# Sequence Changes in the VH and VL of an Antibody Fv Against an Antibiotic Biosynthesis Monooxygenase

The target was an antibiotic biosynthesis monooxygenase from Paludibaculum.

Target sequence: MIAQPGKEEMVRQELLSLIEPTRAEAGNVDYFLHESIESPGHFLFYENWVSEEALAEHAQTPYLQRLGSLVPVMLTGAPRLFKLRRLA

Starting design, VH and VL: VH: QVQLVQSGAEVKKPGASVKVSCRASGYSITDYYMSWVRQAPGQGLEWMGWISAAARATDYSQKLQGRVTMTTDTSTNTVYMELRTLQSDDTAVYYCARIVLDIFSEGQRGTLDVWGQGTTVTVSS VL: DVVMTQSPLSLPVTLGQPASISCRSSQSLVDSDGNNYLNWFQQGPGQSPRRLIYKASNRASGVPDRFSGSGSGTDFTLKISRVEAEDVGVYYCMQTFQSPWTFGGGTKVEIK

Structure prediction before any mutation:
């Protein structure tokens, strides 16, 4: 996720607001927010979910839907989702 | 429980305007887009556009551009649709419907998950 | 604009028998991730529409499992495995791939 120029603090606060409600979801295992040291305003979530269904339910929550509604005004594009398998 | 409750039926003359309200309960209108869809008597469904309260943005169908205005009042959790310069072919049932976005998709794609009960607007001389 | 074409326009069915409704779009509704932005709604007599299927094949919450959606790209199908009396009404497909969002013309399902 990359904030539009001048929107970095707004994006940071919106993303931070997702932490507590997300970690309270029964299907959430891990949910960590990172900001690039080299490129402030570039954000990454590291997440673990019990199932793909749990992740799909998360995406439909009010707080994720709020984030989605703000994409055109605070982010340079839609968030990229990468589904990964842990090797180590 | 998520509900959308619309204002009551209206009868209007050609050239007038109508403003239909859609009050949400069970969620905040700042969290979801809202779409308006209408249905003329005995006809199919026609998408009119959407509004985002959070983004303060709208997208209107080109057919209605210039005649339609959508607004929100977050203090009452209500979305409004105003259609101006009414004609007889604007006679329809008007629905609000909540949009659920696919947030990982380009282009603001999604679906309509909850519909209001409908508001009948009759335009007659 | 994306044109959505449904068939048949009218579908008389016998209780307990299967029913199938076709929807075709004038252009592909699939995105780069393979998602098809095709929705199905049911409108009972005198009622608001209700969502049945989103993204071509996902059943909405509370929708009985006798409803299923399939298809990809431009050709989509809604199936009811065993029709019940409550399934009467008009069924609409809708694309949400690009603005303006557009509906099919509807298929009226009635018990014969």
């Amino acid at each position: 996720m990359i904030a539009q120029p001048g929107k970095e603090e707004m994006v940071r606060q919106e993303l931070l607001s997702l932490i507590e409600p997300t970690r309270a979801e029964a299907g959430n295992v891990d949910y960590f927010l990172h900001e690039s040291i080299e490129s402030p305003g570039h954000f990454l979530f590291y997440e673990n979910w019990v199932s793909e269904e749990a992740l799909a339910e998360h995406a439909q929550t009010p707080y994720l839907q709020r984030l989605g509604s703000l994409v055109p005004v605070m982010l340079t594009g839609a968030p990229r989702l990468f589904k990964l398998r842990r090797l180590a | 429980q998520v509900q959308l409750v619309q204002s009551g039926a209206e009868v209007k003359k050609p050239g007038a305007s109508v403003k239909v309200s859609c009050r949400a309960s069970g969620y905040s209108i700042t969290d979801y887009y809202m779409s308006w869809v209408r249905q003329a008597p005995g006809q199919g469904l026609e998408w009119m556009g959407w509004i985002s309260a959070a983004a303060r943005a709208t997208d209107y169908s080109q057919k209605l551009q210039g005649r339609v205005t959508m607004t929100t009042d977050t203090s009452t959790n209500t979305v409004y649709m105003e259609l101006r310069t009414l004609q007889s072919d604007d006679t329809a049932v008007y629905y609000c419907a909540r949009i659920v976005l696919d947030i990982f998709s380009e282009g603001q794609r999604g679906t309509l998950d909850v519909w209001g009960q409908g508001t009948t607007v009759t335009v007659s001389s | 604009d994306v044109v959505m074409t449904q068939s048949p326009l009218s579908l008389p069915v016998t209780l307990g028998q299967p029913a199938s409704i076709s929807c075709r779009s004038s252009q592909s509704l699939v995105d780069s991730d393979g998602n098809n932005y095709l929705n199905w709604f049911q409108q009972g007599p005198g009622q608001s529409p209700r969502r049945l299927i989103y993204k071509a094949s996902n059943r909405a919450s509370g929708v009985p499992d006798r409803f299923s959606g399939s298809g990809s790209g431009t050709d989509f199908t809604l199936k009811i495995s065993r029709v019940e009396a409550e399934d009467v009404g008009v069924y609409y497909c809708m694309q949400t791939f690009q603005s303006p969002w557009t509906f099919g013309g509807g298929t009226k399902v009635e018990i014969k």

Every structure and every binding result described here was computed, and none was measured. Residues are numbered sequentially along each chain, not by an antibody scheme.

## VH Tyr32→Gly + Ser52→Tyr + Ala55→Pro + Phe104→Trp

In the starting design, the first baseline, the side chain of Tyr32 in CDR-H1 hydrogen-bonded to the backbone of the target's Gln60 and lay against Pro62 and Gln65. In CDR-H2, Ser52 only grazed the target's Ser69, while Ala55 sat on Val73. Phe104 in CDR-H3 covered Pro79 and Leu81. This variant changed all four.

It was predicted to impair binding severely, and the baseline stood. The model no longer placed the variant reliably on the target, so no new contacts can be read and no single change can be blamed. Glycine at 32 did remove an entire aromatic side chain, which may have contributed.

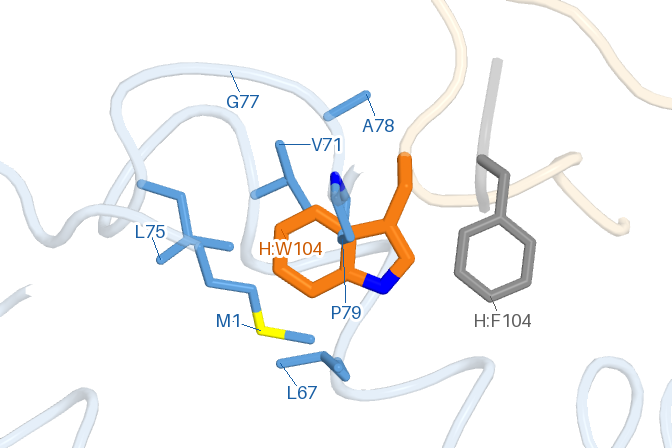
VH Phe104→Trp laid onto the earlier design's pose, with the old side chain in gray, the new one in orange and target residues in blue, including Val71, Leu75, Ala78 and Pro79. Only one of the repeated predictions is pictured each time, with dashes for its possible hydrogen bonds; some don't hold up in repeat predictions, and the text doesn't count them.

## VH Thr30→Gln + Ala55→Glu

Thr30, in CDR-H1, made only marginal contact with the target's Arg66 and Ser69. Ala55 again sat on Val73.

The variant was predicted to bind more weakly, and the baseline was kept. Gln30 stayed as peripheral as the threonine had been. Glu55 reached both Pro72 and Val73, so contact was not lost. A likely reason is that a charged carboxylate is poorly suited to apolar neighbors.

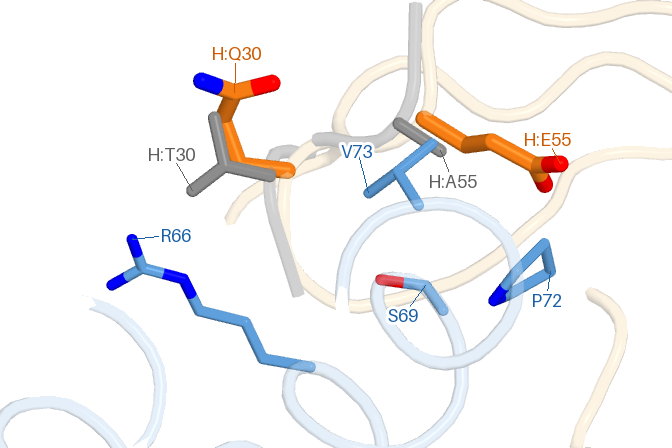
VH Ala55→Glu and Thr30→Gln, with the target's Arg66, Ser69, Pro72 and Val73.

## VH Asp31→Glu + Phe104→Val

Asp31 rested on the target's Pro62 and shared a backbone-to-backbone hydrogen bond with Arg66. Phe104 covered Pro79 and Leu81.

The modelled interface deteriorated, and neither change was carried forward. Glu31 preserved both of the aspartate's interactions. Val104 kept only slight contact with the target's Ala78, Pro79 and Leu81, probably because its side chain is much smaller than phenylalanine's. That makes position 104 the likelier source of the loss, though the two changes were not separated.

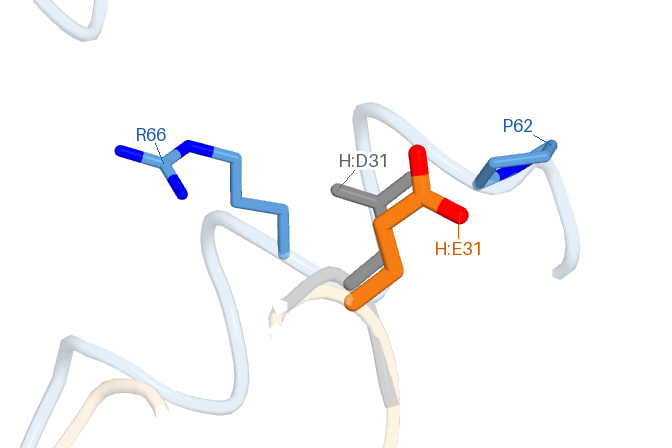
VH Asp31→Glu, with the target's Pro62 and Arg66.

## VH Val100→Leu + Ile103→Val

Both positions lie in CDR-H3. Val100 only brushed the target's Gln60 and Gln65, whereas Ile103 was in firm contact with Ala59, Leu64 and Gly68.

This variant ranked higher, and Leu100 and Val103 entered the baseline. Leu100 now lay firmly against Gln60 and Gln65, and Val103 kept its earlier contacts while adding Gln65. The longer leucine plausibly filled space that valine had left open, but the pair was tested only together.

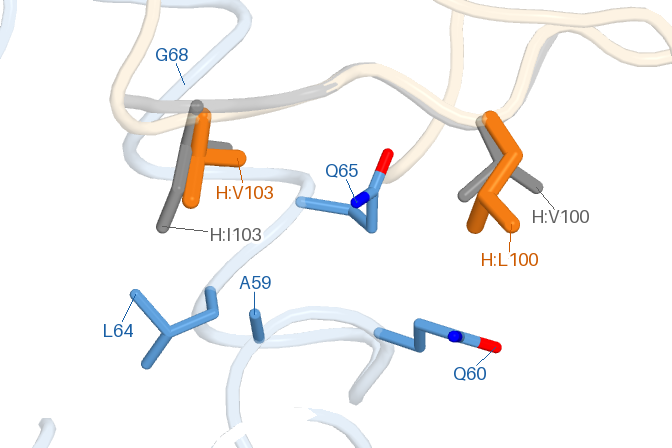
VH Ile103→Val and Val100→Leu, with the target's Ala59, Gln60, Leu64, Gln65 and Gly68.

## VH Ala55→Ser + Leu101→Ile + Val103→Leu + VL Asp33→Asn

Ala55 sat on the target's Val73. Leu101 in CDR-H3 hydrogen-bonded to Gln65 through its own backbone, while its side chain covered Gly68 and Ser69. Val103 touched Ala59, Leu64, Gln65 and Gly68. In the VL, Asp33 of CDR-L1 was only marginally near Arg80.

The variant was predicted to diminish binding, and the baseline was unchanged. Ser55 still met Val73, and Ile101 kept its backbone hydrogen bond but lost Ser69. Leu103 exchanged all its former contacts for Pro79, VL Asn33 had no steady contact, and the unchanged VH Gln108 came away from Pro72. The displacement at 103 was the largest shift, perhaps because leucine's different shape did not suit the site.

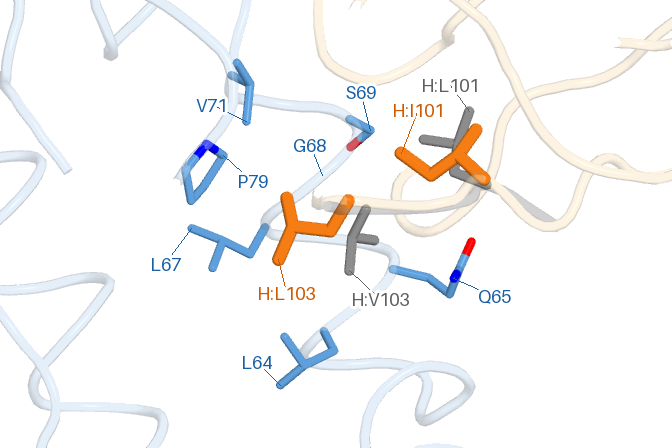
VH Val103→Leu and Leu101→Ile, with target residues including Leu64, Gln65, Gly68, Ser69 and Pro79.

## VH Thr30→Asp + Ala55→His + Leu100→Gln + Phe104→Ile

Thr30 was peripheral, near the target's Arg66 and Ser69, and Ala55 sat on Val73. Leu100 lay against Gln60 and Gln65, and Phe104 against Ala59, Pro79 and Leu81.

Predicted binding fell sharply, and none of these changes was retained. The model gave no dependable placement for the variant, so the contacts cannot explain the result or divide it among the four positions.

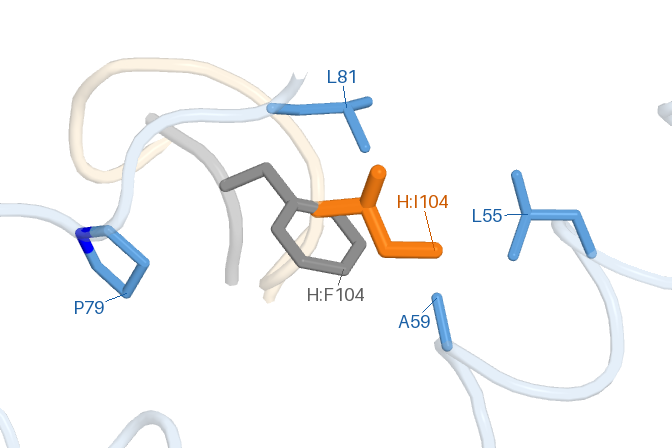
VH Phe104→Ile, with the target's Leu55, Ala59, Pro79 and Leu81.

## VH Val103→Tyr + Gln108→His

Val103 contacted the target's Ala59, Leu64, Gln65 and Gly68. Gln108, near the end of CDR-H3, lay against Pro72.

The variant ranked far lower, leaving the baseline in place. Tyr103 kept Leu64 and Gly68 and gained Pro79, but gave up Ala59 and Gln65. His108 retained only slight contact with Pro72, and the unchanged Leu101 lost Gly68. Tyrosine is much bulkier than valine and may have been too large for this site, although the histidine could also have contributed.

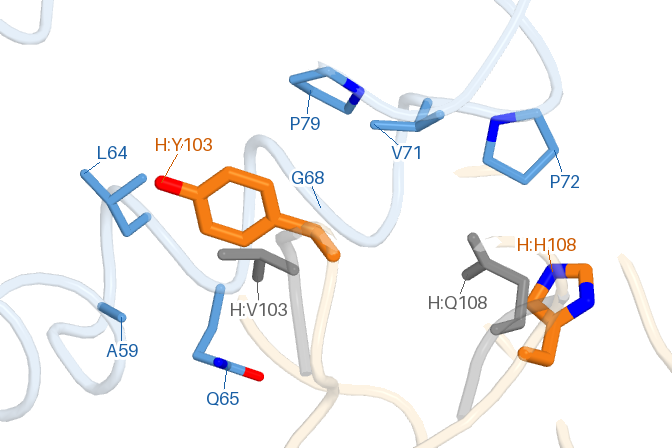
VH Val103→Tyr and Gln108→His, with target residues including Ala59, Leu64, Gln65, Gly68, Pro72 and Pro79.

## VH Ser105→Gly + VL Tyr54→Thr

Ser105 in CDR-H3 only grazed the target's Ala78. VL Tyr54, a framework residue, was similarly marginal to Gln60.

Predicted binding was essentially unchanged, and the baseline was not replaced. Gly105 remained at the edge of Ala78, VL Thr54 had no steady contact, and the unchanged VH Val103 lost Gly68. Neither original side chain had much contact to lose, which probably accounts for the small effect.

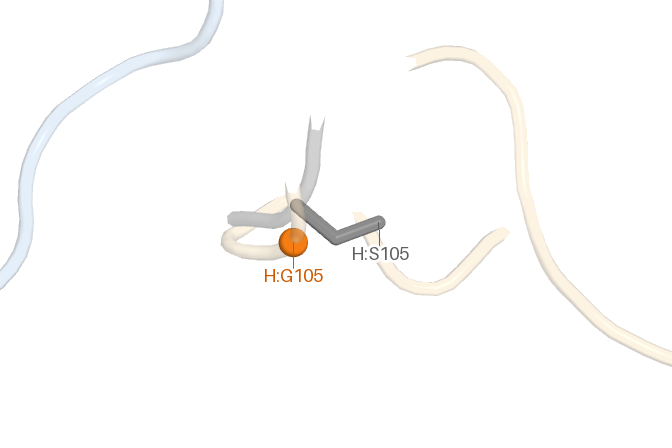
VH Ser105→Gly, with no target residue close enough to be drawn.

## VH Thr30→Asn + Leu101→Met

Thr30 stood at the margin of the target's Arg66 and Ser69. Leu101 combined its backbone hydrogen bond to Gln65 with side-chain contact on Gly68 and Ser69.

The variant was predicted to bind more weakly, and the baseline stayed as it was. Asn30 occupied the same marginal place. Met101 kept the backbone hydrogen bond but lost both side-chain contacts, and Gln108 lost Pro72. The poorer side-chain packing at 101 is a plausible cause.

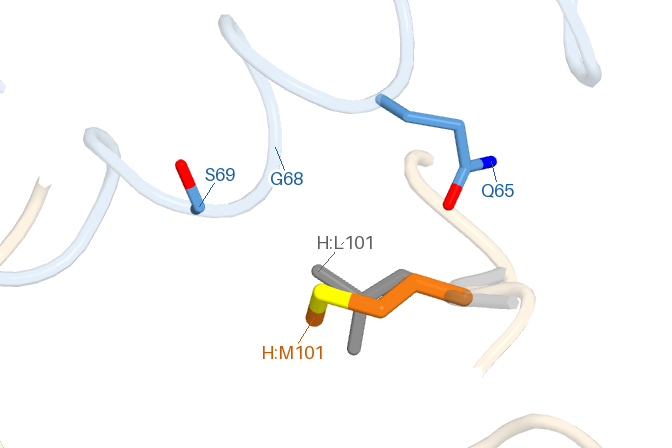
VH Leu101→Met, with the target's Gln65, Gly68 and Ser69.

## VH Thr30→Asn + Tyr33→Ile

Here the same change at 30 was paired with one at 33. In CDR-H1, the side chain of Tyr33 hydrogen-bonded to the backbone of the target's Ser69 and also lay against that residue.

The modelled interface improved, and Asn30 and Ile33 joined the baseline. Ile33 still covered Ser69 but could not make the hydrogen bond. Asn30 now grazed only Arg66, and Asp31 lost its side-chain contact with that residue. These contacts do not explain the gain.

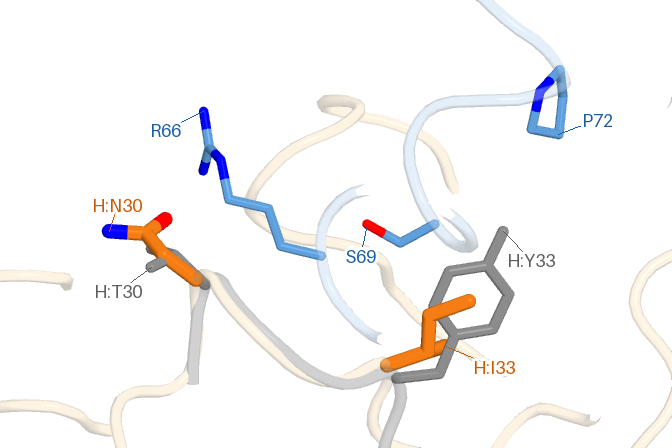
VH Tyr33→Ile and Thr30→Asn, with the target's Arg66, Ser69 and Pro72.

## VH Asn30→Ser + Ser52→Asp + Leu101→Ile + Glu106→Arg

Asn30 grazed the target's Arg66, Ser52 grazed Ser69, and Glu106 in CDR-H3 was marginal to Ala78. Leu101 held Gln65 through its backbone and covered Gly68 and Ser69.

This variant was predicted to bind much more weakly, and the baseline stood. Asp52 gained a hydrogen bond to Ser69, while Ser30 and Arg106 remained peripheral. Ile101 lost Ser69. Elsewhere, Ala54 separated from Leu70, Ala55 from Val73 and Phe104 from Pro79. The loss of these apolar contacts may have outweighed the new hydrogen bond, but its origin among the four changes is unclear.

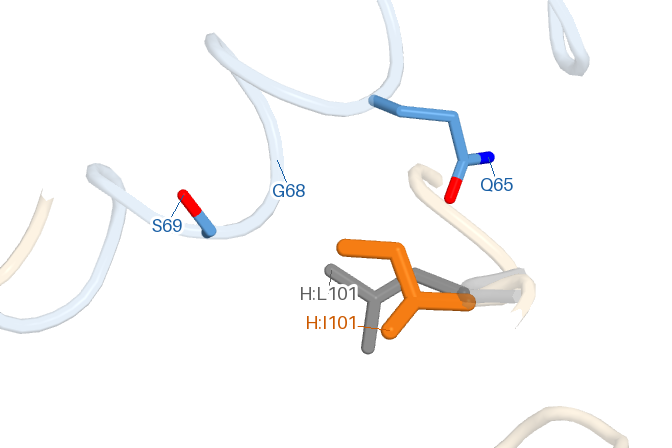
VH Leu101→Ile, with the target's Gln65, Gly68 and Ser69.

## VH Asp31→Ser + Leu101→Gly + Gln108→Asn + VL Tyr54→Ala

Asp31 lay against the target's Pro62 and paired backbone to backbone with Arg66. Leu101 made its usual contacts with Gln65, Gly68 and Ser69, and Gln108 met Pro72. VL Tyr54 had no steady contact.

Predicted binding dropped by a large margin, and no change was adopted. Ser31 reproduced the aspartate's contacts, and VL Ala54 remained uninvolved. Gly101 kept only the backbone hydrogen bond, Asn108 lost Pro72, and Val103 withdrew from Ala59 and Gln65. Removing the leucine side chain probably weakened the apolar packing, with the shorter Asn108 a possible second factor.

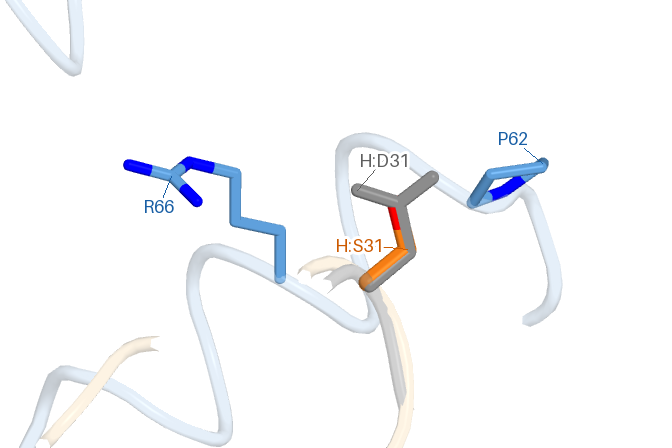
VH Asp31→Ser, with the target's Pro62 and Arg66.

## VH Tyr32→Phe + Leu101→Phe

The side chain of Tyr32 hydrogen-bonded to the backbone of the target's Gln60 and lay against Pro62 and Gln65. Leu101 covered Gly68 and Ser69 beside its backbone hydrogen bond to Gln65.

The variant ranked far lower, and the baseline was unaltered. Phe32 kept Pro62 and Gln65 but, without a hydroxyl, lost the hydrogen bond. Phe101 kept its backbone hydrogen bond but not its side-chain contacts, and Val103 lost Ala59. The bulky ring at 101 may have fitted poorly, but this pairing could not separate the two changes.

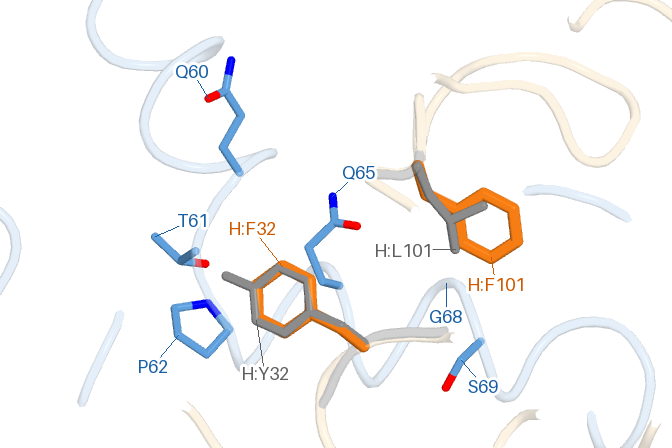
VH Tyr32→Phe and Leu101→Phe, with target residues including Gln60, Pro62, Gln65, Gly68 and Ser69.

## VH Ala55→Tyr + Leu101→Ser

Ala55 sat on the target's Val73, and Leu101 made the contacts already described.

The variant was predicted to impair binding severely, so the baseline was retained. Tyr55 spread across Ser69, Leu70, Val73 and Met74, yet Ala54 lost Leu70. Ser101 kept only the backbone hydrogen bond, and Val103 lost Ala59 and Gln65. Broader contact at 55 evidently did not compensate, and the small, polar serine at 101 may have been part of the reason.

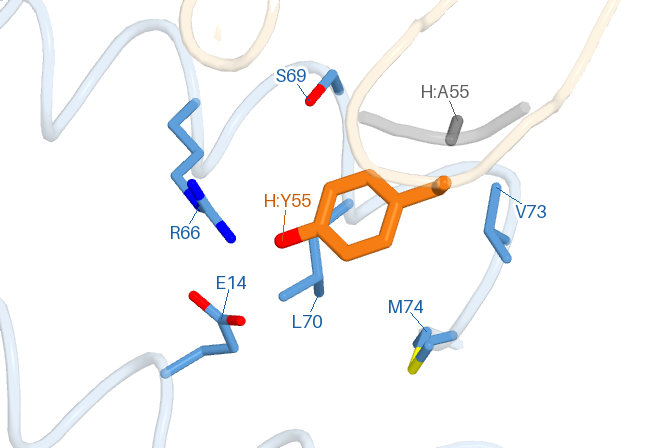
VH Ala55→Tyr, with target residues including Arg66, Ser69, Leu70, Val73 and Met74.

## VH Tyr32→Phe + Ala57→Leu + Val103→Ile + Phe104→Asn

Tyr32 held the target's Gln60, Pro62 and Gln65 as before. Ala57 in CDR-H2 had no steady contact. Val103 met Ala59, Leu64, Gln65 and Gly68, and Phe104 covered Pro79 and Leu81.

This variant was predicted to bind more tightly, and all four changes entered the baseline. Phe32 again lost the hydrogen bond but kept Pro62 and Gln65. Leu57 gained Pro72 and Val73, and Ile103 lost only Ala59. The Asn104 side chain hydrogen-bonded to the backbone of Pro79 and still touched Leu81, while Asp31 regained Arg66. New apolar contact from Leu57 is one likely contributor, but the gain belongs to the combination.

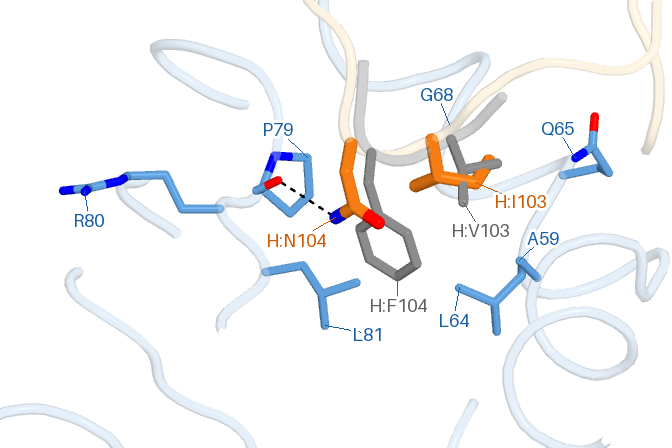
VH Val103→Ile and Phe104→Asn, with target residues including Leu64, Gln65, Gly68, Pro79 and Leu81.

## VH Asp31→Gly + Ala55→Asn + Leu101→Phe + Ser105→Asp

Asp31 contacted the target's Pro62 and Arg66, including the backbone pairing with Arg66. Ala55 sat on Val73, Leu101 met Gln65, Gly68 and Ser69, and Ser105 grazed Ala78.

Predicted binding was far weaker, and the baseline stood. The model could not place the variant dependably, so its contacts offer no explanation and the four changes cannot be ranked.

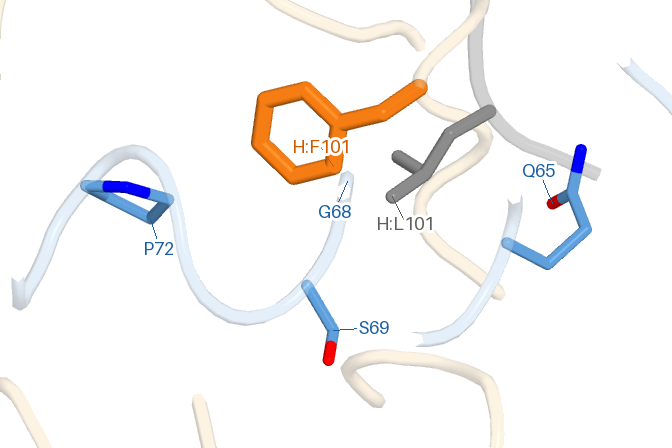
VH Leu101→Phe, with the target's Gln65, Gly68, Ser69 and Pro72.

## The Overall Best Design

The best design was the baseline established by Tyr32→Phe + Ala57→Leu + Val103→Ile + Phe104→Asn, which also carried Asn30, Ile33 and Leu100. Position 103 had thus returned to its original isoleucine. The design was predicted to bind far more tightly than the starting design.

Final design, VH and VL: VH: QVQLVQSGAEVKKPGASVKVSCRASGYSINDFIMSWVRQAPGQGLEWMGWISAAARLTDYSQKLQGRVTMTTDTSTNTVYMELRTLQSDDTAVYYCARILLDINSEGQRGTLDVWGQGTTVTVSS VL: DVVMTQSPLSLPVTLGQPASISCRSSQSLVDSDGNNYLNWFQQGPGQSPRRLIYKASNRASGVPDRFSGSGSGTDFTLKISRVEAEDVGVYYCMQTFQSPWTFGGGTKVEIK

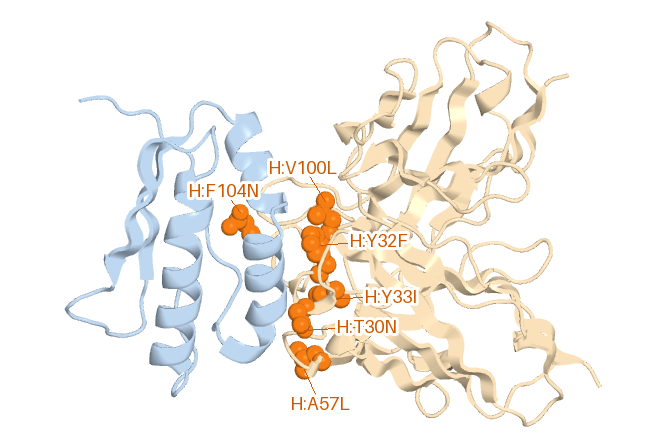
The whole final complex, with the target in pale blue, the binder in pale orange and the side chains that differ from the start as orange spheres.

## What This Target Favors in a Binder

The predictions favor a VH-dominated interface; the VL made no notable contact in the final model. In CDR-H1, Asp31 is best kept, since every variant that replaced it ranked lower, always alongside other changes. Position 32 favors an aromatic side chain against the target's Pro62 and Gln65. The tyrosine hydroxyl appears dispensable, because phenylalanine was part of an improved variant. Isoleucine at 33 is also favored, on the evidence of one paired test.

CDR-H2 faces the target's Leu70, Pro72 and Val73. Small, apolar Ala55 is favored: proline, glutamate, serine, histidine, tyrosine and asparagine all appeared in weaker variants. Leucine at 57 adds apolar contact nearby.

In CDR-H3, Leu100 suits the target's Gln60 and Gln65. Leu101 is the most consistent position to preserve, as isoleucine, methionine, glycine, phenylalanine and serine all accompanied losses. Its backbone hydrogen bond often survived these changes, so that bond alone was not enough. Position 103 favors valine or isoleucine over leucine or tyrosine. At 104, asparagine's polar side chain can reach the backbone of Pro79, whereas tryptophan, valine and isoleucine appeared in weaker variants. Glu106 and Gln108 also hydrogen-bond through their side chains in the final model, to the backbones of Ala78 and Gly68 respectively, and are best retained.

The main things to avoid are charge or bulk at 55, any loss of the leucine at 101 and a large ring at 103. Most of these changes were tested in combination, so each preference remains a computed tendency, not an isolated effect.